The starting design was an antibody Fv modelled against a Copia-like retrotransposon N-terminal domain-containing protein from flowering plants (Mesangiospermae). All structures and binding effects described here were computed, and none was measured in a laboratory.

Target: MAMSGAKFEVVKFNGEGNFGLWQTRVKDLLAQQGILKALQSTKPASMEDEDWEELQQRATGTIRLCLADDIMYHVMDLTSPREIWSKLESQFMS

Starting design: VH: EVQLVQSGAEVKKPGASVKVSCKASGYTFTNYAMSWVRQAPGQRLEWMGYILPKNGKTKYNEKFTGRVTITRDTSASTAYMELSSLRSEDTAVYYCAREPNSSSSDYFDYEIYWGQGTLVTVSS VL: DIQMTQSPSSLSASVGDRVTITCRASQDIEETLNWYQQKPGKAPKLLLYYAKVLASGVPSRFSGSGSGTDYTLTISSLQPEDFATYFCQQDYDDSWTFGGGTKVEIK

Modelled complex:
Amino acid sequence: MAMSGAKFEVVKFNGEGNFGLWQTRVKDLLAQQGILKALQSTKPASMEDEDWEELQQRATGTIRLCLADDIMYHVMDLTSPREIWSKLESQFMS
Amino acid sequence: EVQLVQSGAEVKKPGASVKVSCKASGYTFTNYAMSWVRQAPGQRLEWMGYILPKNGKTKYNEKFTGRVTITRDTSASTAYMELSSLRSEDTAVYYCAREPNSSSSDYFDYEIYWGQGTLVTVSS
Amino acid sequence: DIQMTQSPSSLSASVGDRVTITCRASQDIEETLNWYQQKPGKAPKLLLYYAKVLASGVPSRFSGSGSGTDYTLTISSLQPEDFATYFCQQDYDDSWTFGGGTKVEIK
């Protein structure tokens, strides 16, 4: 995965290894993108609904790109970053 | 270049009102919430409220409910904060600050721009 | 209302020293924390956002860390121009709350 003119490494989570470290790296990526707030459970009232939806879609896209295909199937039908995040935590955080 | 230019210093008597303006330039005024924050001498910054310029929706810090009114004029790209029933404790520098709530999906900039501040002195 | 507790309230340090300032939120704010520098008579200047991301044009000697309720601003090698007040601000809820500030004085 690459942004325009940039390279970075995010190892796709495949169900093995260090889930907590993966979470930290994805949060760092969302923060660098300026969209970490997308993980909040409720929309800030200062934000327009359209802007919140765009933030949600971008964060969802980023998270999905950091998942291996087998893991992706667990969250394919979830529409919000918070839901995906919570689902992965329930399955892989011990 | 983003700029927030505020109206000049004011001296007021207790019981009066003050209205501070904040003229925005260098960006699309209606795309970002505008907050108002004050700082009394030697004290921490204190959030007063915000306005969404697109529709005029506001939210106020409960401490100021009933005394603060935040408005805007979208044709002038200007936000206003009016504080009524002034007391000596309201002596402070008042700032406008543009929130980083971007509606542009092409940018991931997280920036907060501040006006230069407006000193309001309340003295009897 | 999310309370932000900042320490120390002031400190004195020499040029070149490592300076650490802490901020504690009364609840988990999920890293939605900003750090500011304010010099006398000036508007605040954003240093870091989302706890650890440097704002544009901010020198790399400034860094941030923390998660949940506990956050830290570090200046790795204090410079004379770093004399200022530093404060944190939560942006988790729809209202901003600020720390009490830390005045950094250069010996």

Antibody residues carry H: for the heavy chain or L: for the light chain, numbered sequentially along each. Residues without a prefix belong to the target.

The light chain lay across a helical surface running from Lys27 to Lys37, forming salt bridges along it and another to Arg82. CDR-H2, CDR-H3 and CDR-L3 converged on the target loop around Ser46, while CDR-H3 also reached the helix bearing Glu54 and Arg58. Each round edited the best design so far, called the baseline.

Round 1 made the edit L:V53L in CDR-L2, where valine rested against Ala31 and Gln32. Predicted binding fell sharply, and the baseline was kept. The model could no longer place the antibody reliably, so there were no new contacts to read. Leucine is only one carbon larger, but it branches farther from the backbone, and the fit against this helix may have depended on valine's compact shape.

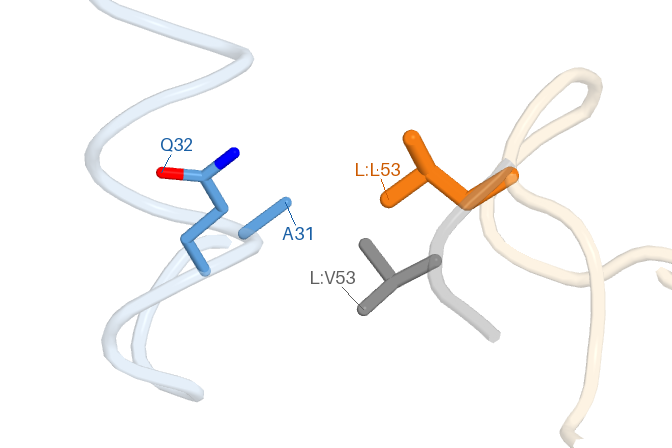
L:V53L near target Ala31 and Gln32, with the old side chain in gray, the new one in orange and target residues in blue. Dashes in these pictures mark polar contacts in a single prediction; the description keeps to bonds found in a majority of the models.

Round 2 combined H:S102Y in CDR-H3 with L:T32D in CDR-L1. The serine had only grazed Asp51, and the threonine had only grazed Gln40. The prediction suggested better binding, and both edits entered the baseline. H:Tyr102 lay against Lys37, Met47 and Leu55, while L:Asp32 formed a salt bridge with Lys37 and a hydrogen bond to Gln40. Filling two underused positions apparently outweighed the loss of a backbone hydrogen bond from H:Ser105 to Arg58, though neither edit could be credited separately.

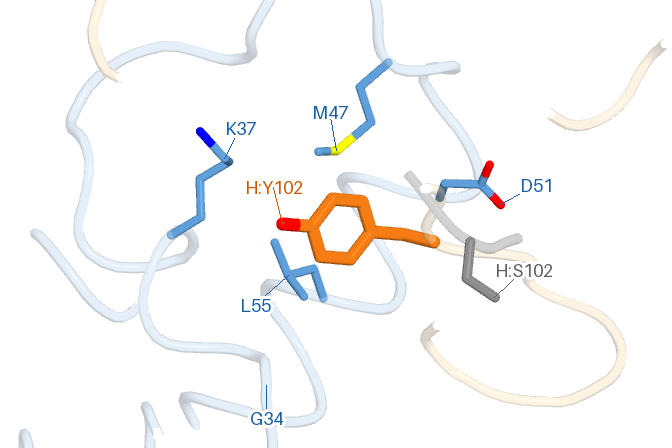
H:S102Y with target Lys37, Met47, Asp51 and Leu55.

Round 3 tried L:E30Y, replacing the CDR-L1 glutamate that paired with Arg82. On this prediction, binding would be weaker, so the glutamate stayed. The tyrosine merely brushed Leu36. It had probably given up the salt bridge without finding enough surface to compensate.

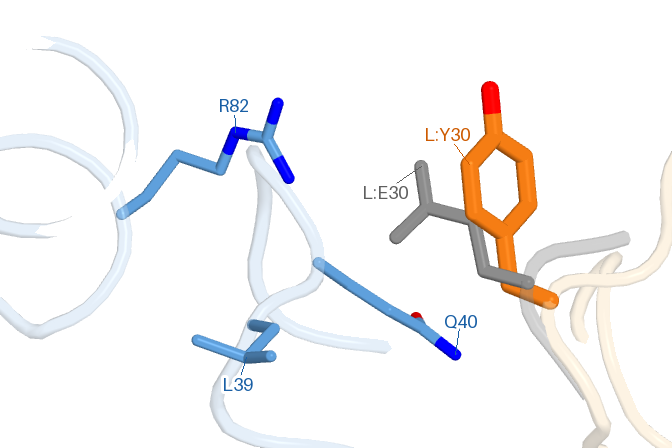
L:E30Y with target Leu39, Gln40 and Arg82.

Round 4 introduced H:Y50F in CDR-H2. The tyrosine sat against Ser46 and hydrogen-bonded to its backbone. In the model, the variant looked like a better binder and became the baseline. Phenylalanine contacted both Ala45 and Ser46. Around it, H:Glu99 regained a hydrogen bond to Ser46 seen in the starting design, while L:Asp94 lost its bonds to that residue. Removing the hydroxyl may have let the loop settle more closely on the ring, a reminder that a hydrogen bond is not automatically worth keeping.

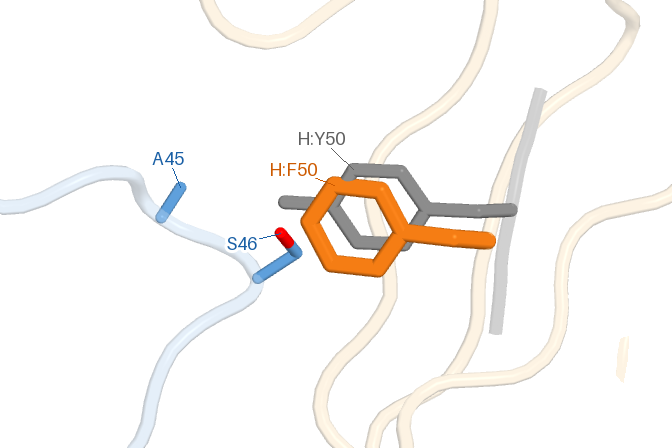
H:Y50F with target Ala45 and Ser46.

Round 5 paired H:Y107E with L:V53T. The CDR-H3 tyrosine leaned on Arg58, and the valine on Ala31 and Gln32. The modelled hold on the target became much looser, and both edits were dropped. H:Glu107 found no stable partner, despite a charge that might have suited Arg58. L:Thr53 kept Gln32 but lost Ala31. Threonine resembles valine in shape but is more polar, so lost packing at either position could have been responsible.

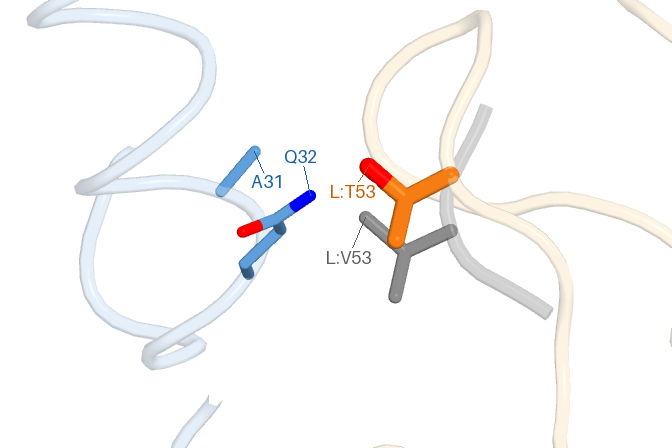
L:V53T with target Ala31 and Gln32.

Round 6 brought together H:Y110L in CDR-H3 and L:D94E in CDR-L3. The tyrosine lightly touched Gly34, while the aspartate contacted Ala45 and hydrogen-bonded to its backbone. Expected affinity was neither appreciably raised nor lowered, and the baseline stood. H:Leu110 settled against Gly34, and the longer L:Glu94 spanned Pro44 to Ser46, adding hydrogen bonds to Ser46. H:Ser104 bonded to Glu54, and H:Phe108 met Ile35 and Leu55, but H:Glu99 lost Ser46. The acids may partly have traded roles, although the contacts did not explain why the other additions brought no benefit.

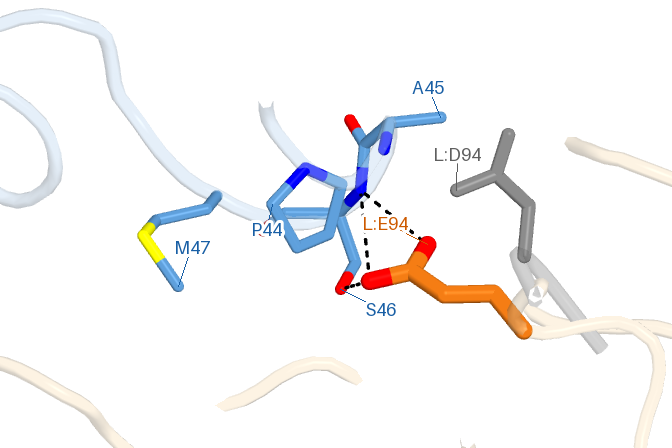
L:D94E with target Pro44, Ala45, Ser46 and Met47.

Round 7 returned to the partner of Arg82 with L:E30M. Predicted binding stayed about where it was, and the edit was not adopted. Methionine lay along Leu39 and Gln40, and H:Phe108 gained contact with Ile35, Leu55 and Arg58. The salt bridge was therefore replaceable in the model. A flexible side chain could apparently recover through packing what the rigid tyrosine of round 3 could not.

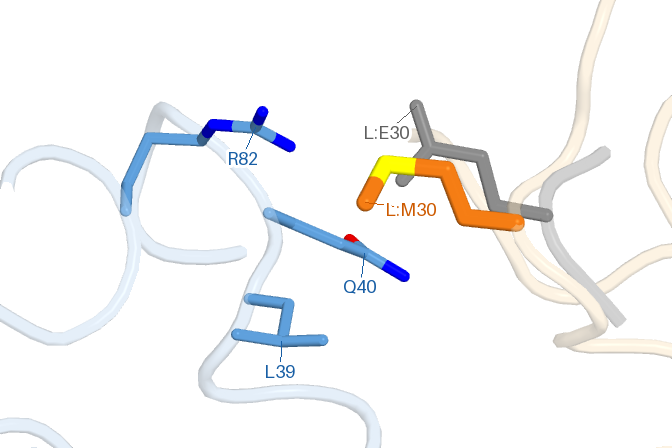
L:E30M with target Leu39, Gln40 and Arg82.

Round 8 tested L:D32F, replacing the aspartate that engaged Lys37 and Gln40. The calculation pointed to poorer binding, so the aspartate was retained. The ring rested on Leu36 and Lys37 but could make neither the salt bridge nor the hydrogen bond. This suggested that polar pairing was worth more here than nonpolar bulk, and that L:Asp32 had contributed to the gain in round 2.

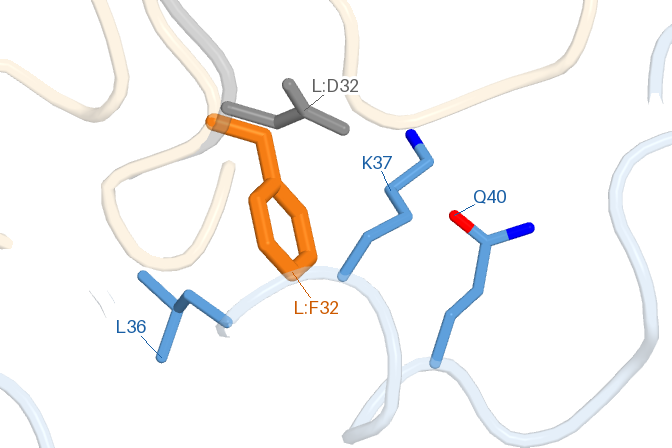
L:D32F with target Leu36, Lys37 and Gln40.

Round 9 made two CDR-L2 edits, L:Y50F and L:V53M. This tyrosine covered Ala31, Gly34, Leu36 and Lys37 and hydrogen-bonded to the backbones of Gly34 and Lys37, while the valine met Ala31 and Gln32. Binding was predicted to be much weaker, and neither edit was kept. L:Phe50 retained only Leu36, and L:Met53 scarcely reached Ala31. L:Asp32 lost its bond to Gln40, although the backbone of L:Tyr92 gained one. The missing hydroxyl may have anchored the ring, but the edit at L:53, already a sensitive position, could also have unseated it.

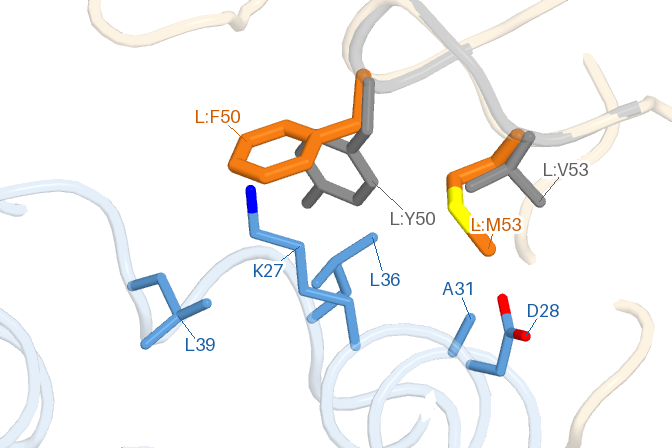
L:Y50F and L:V53M near target Lys27, Asp28, Ala31, Leu36 and Leu39, with the old binder overlaid on the new pose.

Round 10 tried H:Y110F on the tyrosine that skimmed Gly34. The variant looked neither better nor worse as a predicted binder, leaving the baseline unchanged. Phenylalanine made the same faint contact. Together with the leucine in round 6, this suggested that the position asked little of its side chain.

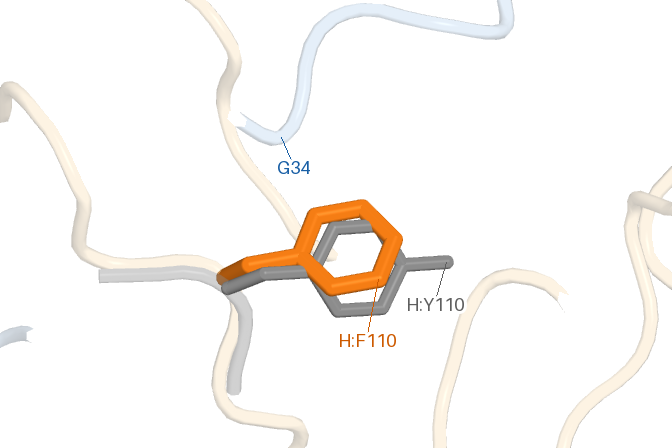
H:Y110F with target Gly34.

Round 11 combined H:Y102Q with L:Y50E. The heavy-chain tyrosine contacted Lys37, Met47 and Leu55, and the light-chain one covered the surface from Ala31 to Lys37 and bonded to its backbone. The computed grip loosened greatly, and the pair was discarded. No dependable binding arrangement emerged. Exchanging two broad rings for flexible polar side chains probably removed too much packing around Lys37, but their separate costs were unknown.

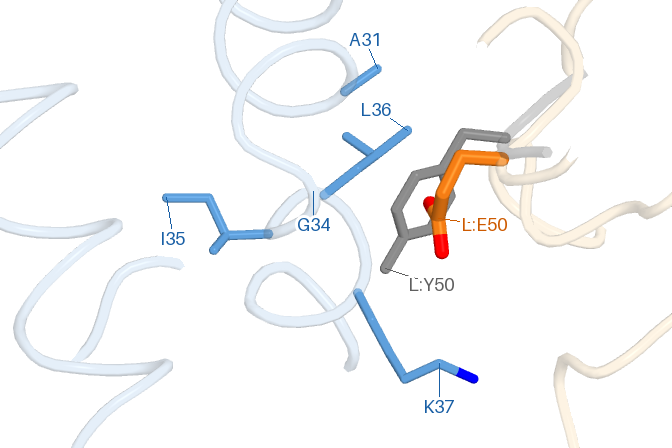
L:Y50E with target Ala31, Gly34, Ile35, Leu36 and Lys37.

Round 12 paired H:Y102V with L:V53Y, shrinking the residue against Lys37, Met47 and Leu55 and enlarging the one against Ala31 and Gln32. Predicted affinity was greatly lowered, so the baseline remained. H:Val102 reached only Lys37. L:Tyr53 contacted Asp28 and Ala31 and hydrogen-bonded to Asp28, but L:Tyr50 lost Ala31 and its bond to Gly34, and L:Asp32 lost its bond to Gln40. The bulky ring may have displaced its neighbors, with reduced heavy-chain packing possibly adding to the cost.

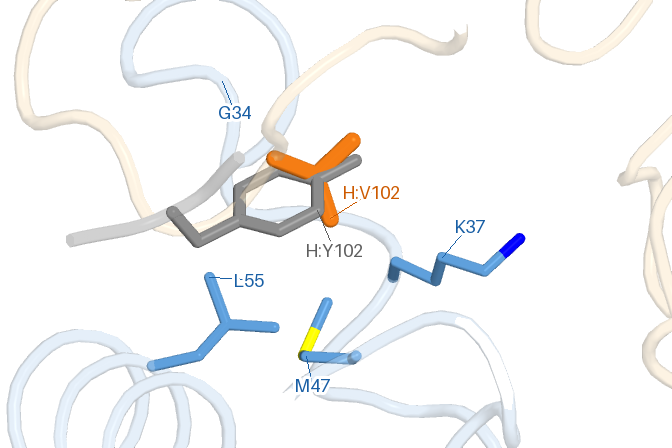
H:Y102V with target Gly34, Lys37, Met47 and Leu55.

Round 13 made L:Y92R in CDR-L3, where tyrosine lay against Gln40. Modelled binding held roughly level, and the edit was set aside. The arginine came close to the similarly charged Arg82, and L:Asp32 lost its hydrogen bond to Gln40. Both changes looked unfavorable, and the contacts did not explain why they were tolerated.

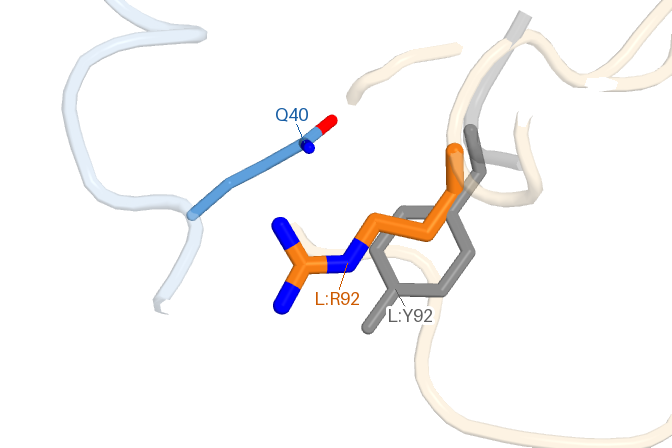
L:Y92R with target Gln40.

Round 14 introduced H:L52K in CDR-H2, where leucine touched Ser46. The prediction indicated better binding, and this became the baseline. Lysine preserved the Ser46 contact and added a salt bridge to Glu48. Its hydrocarbon stem could stand in for leucine while its charged tip reached a new partner, which apparently outweighed its closeness to the positive Lys43.

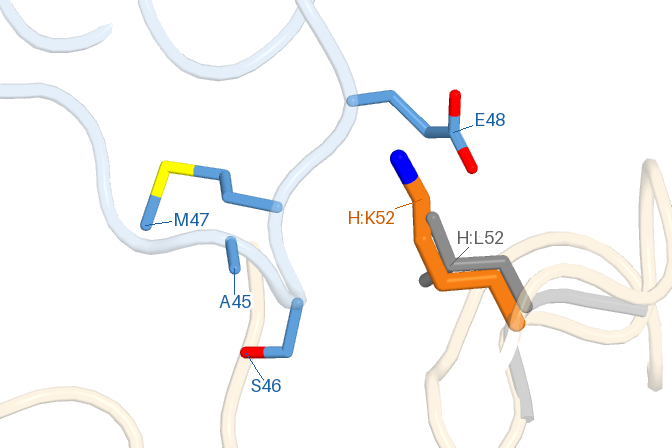
H:L52K with target Ala45, Ser46, Met47 and Glu48.

Round 15 combined H:F50Y with L:Y92H, replacing the rings against Ala45 and Ser46 and against Gln40, respectively. On this prediction, binding would be much weaker, and both edits were rejected. H:Tyr50 recovered its bond to the Ser46 backbone but lost Ala45, and L:Asp94 bonded to Ser46 again. L:His92 contacted and hydrogen-bonded to Gln40, while L:Asp91 lost its salt bridge to Lys37. The result agreed with round 4's preference for phenylalanine, though the histidine might have shared the responsibility.

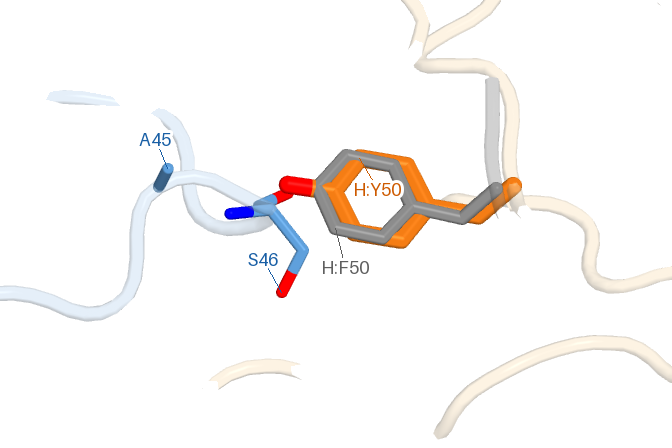
H:F50Y with target Ala45 and Ser46.

The best design overall came from round 14 and carried H:S102Y, L:T32D, H:Y50F and H:L52K. It was predicted to bind far better than the start, with a confidently modelled interface.

Final design: VH: EVQLVQSGAEVKKPGASVKVSCKASGYTFTNYAMSWVRQAPGQRLEWMGFIKPKNGKTKYNEKFTGRVTITRDTSASTAYMELSSLRSEDTAVYYCAREPNYSSSDYFDYEIYWGQGTLVTVSS VL: DIQMTQSPSSLSASVGDRVTITCRASQDIEEDLNWYQQKPGKAPKLLLYYAKVLASGVPSRFSGSGSGTDYTLTISSLQPEDFATYFCQQDYDDSWTFGGGTKVEIK

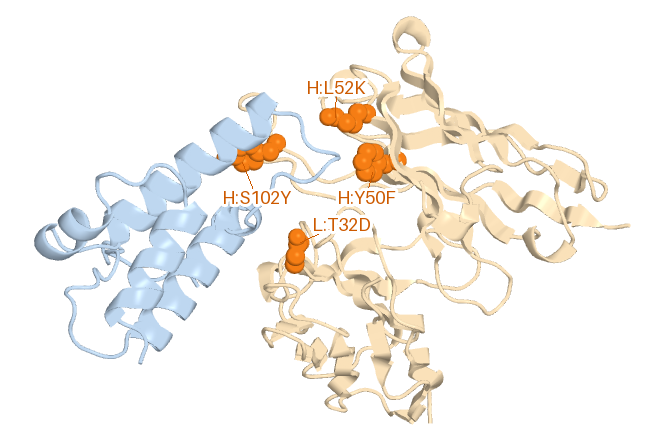
The whole final complex, with the target in pale blue, the binder in pale orange and side chains that differ from the start as orange spheres.

For this target, the predictions favored acidic residues at L:32 and L:91 around Lys37, with tyrosine at L:50 against the neighboring surface and backbone, and a compact, nonpolar valine at L:53. On the Ala45 to Glu48 loop, they favored phenylalanine at H:50 and lysine at H:52, supported by hydrogen bonds from H:Glu99 and L:Asp94. Tyrosines at H:102 and H:107 rested on Leu55 and Arg58 in the final model, although the evidence for them, as for L:Tyr50, came from paired edits. The salt bridges from L:Glu31 to Lys27 and L:Lys52 to Asp28 were also present there but were never tested.

The model left some freedom at H:110 and L:94, accepted arginine at L:92, and allowed glutamate or methionine at L:30. It disfavored tyrosine at L:30 and H:50, phenylalanine at L:32, and every variant that replaced L:Val53. Extra hydrogen bonds alone did not improve predicted binding, and the favored designs added charge pairing and packing while leaving the fit of CDR-L2 undisturbed.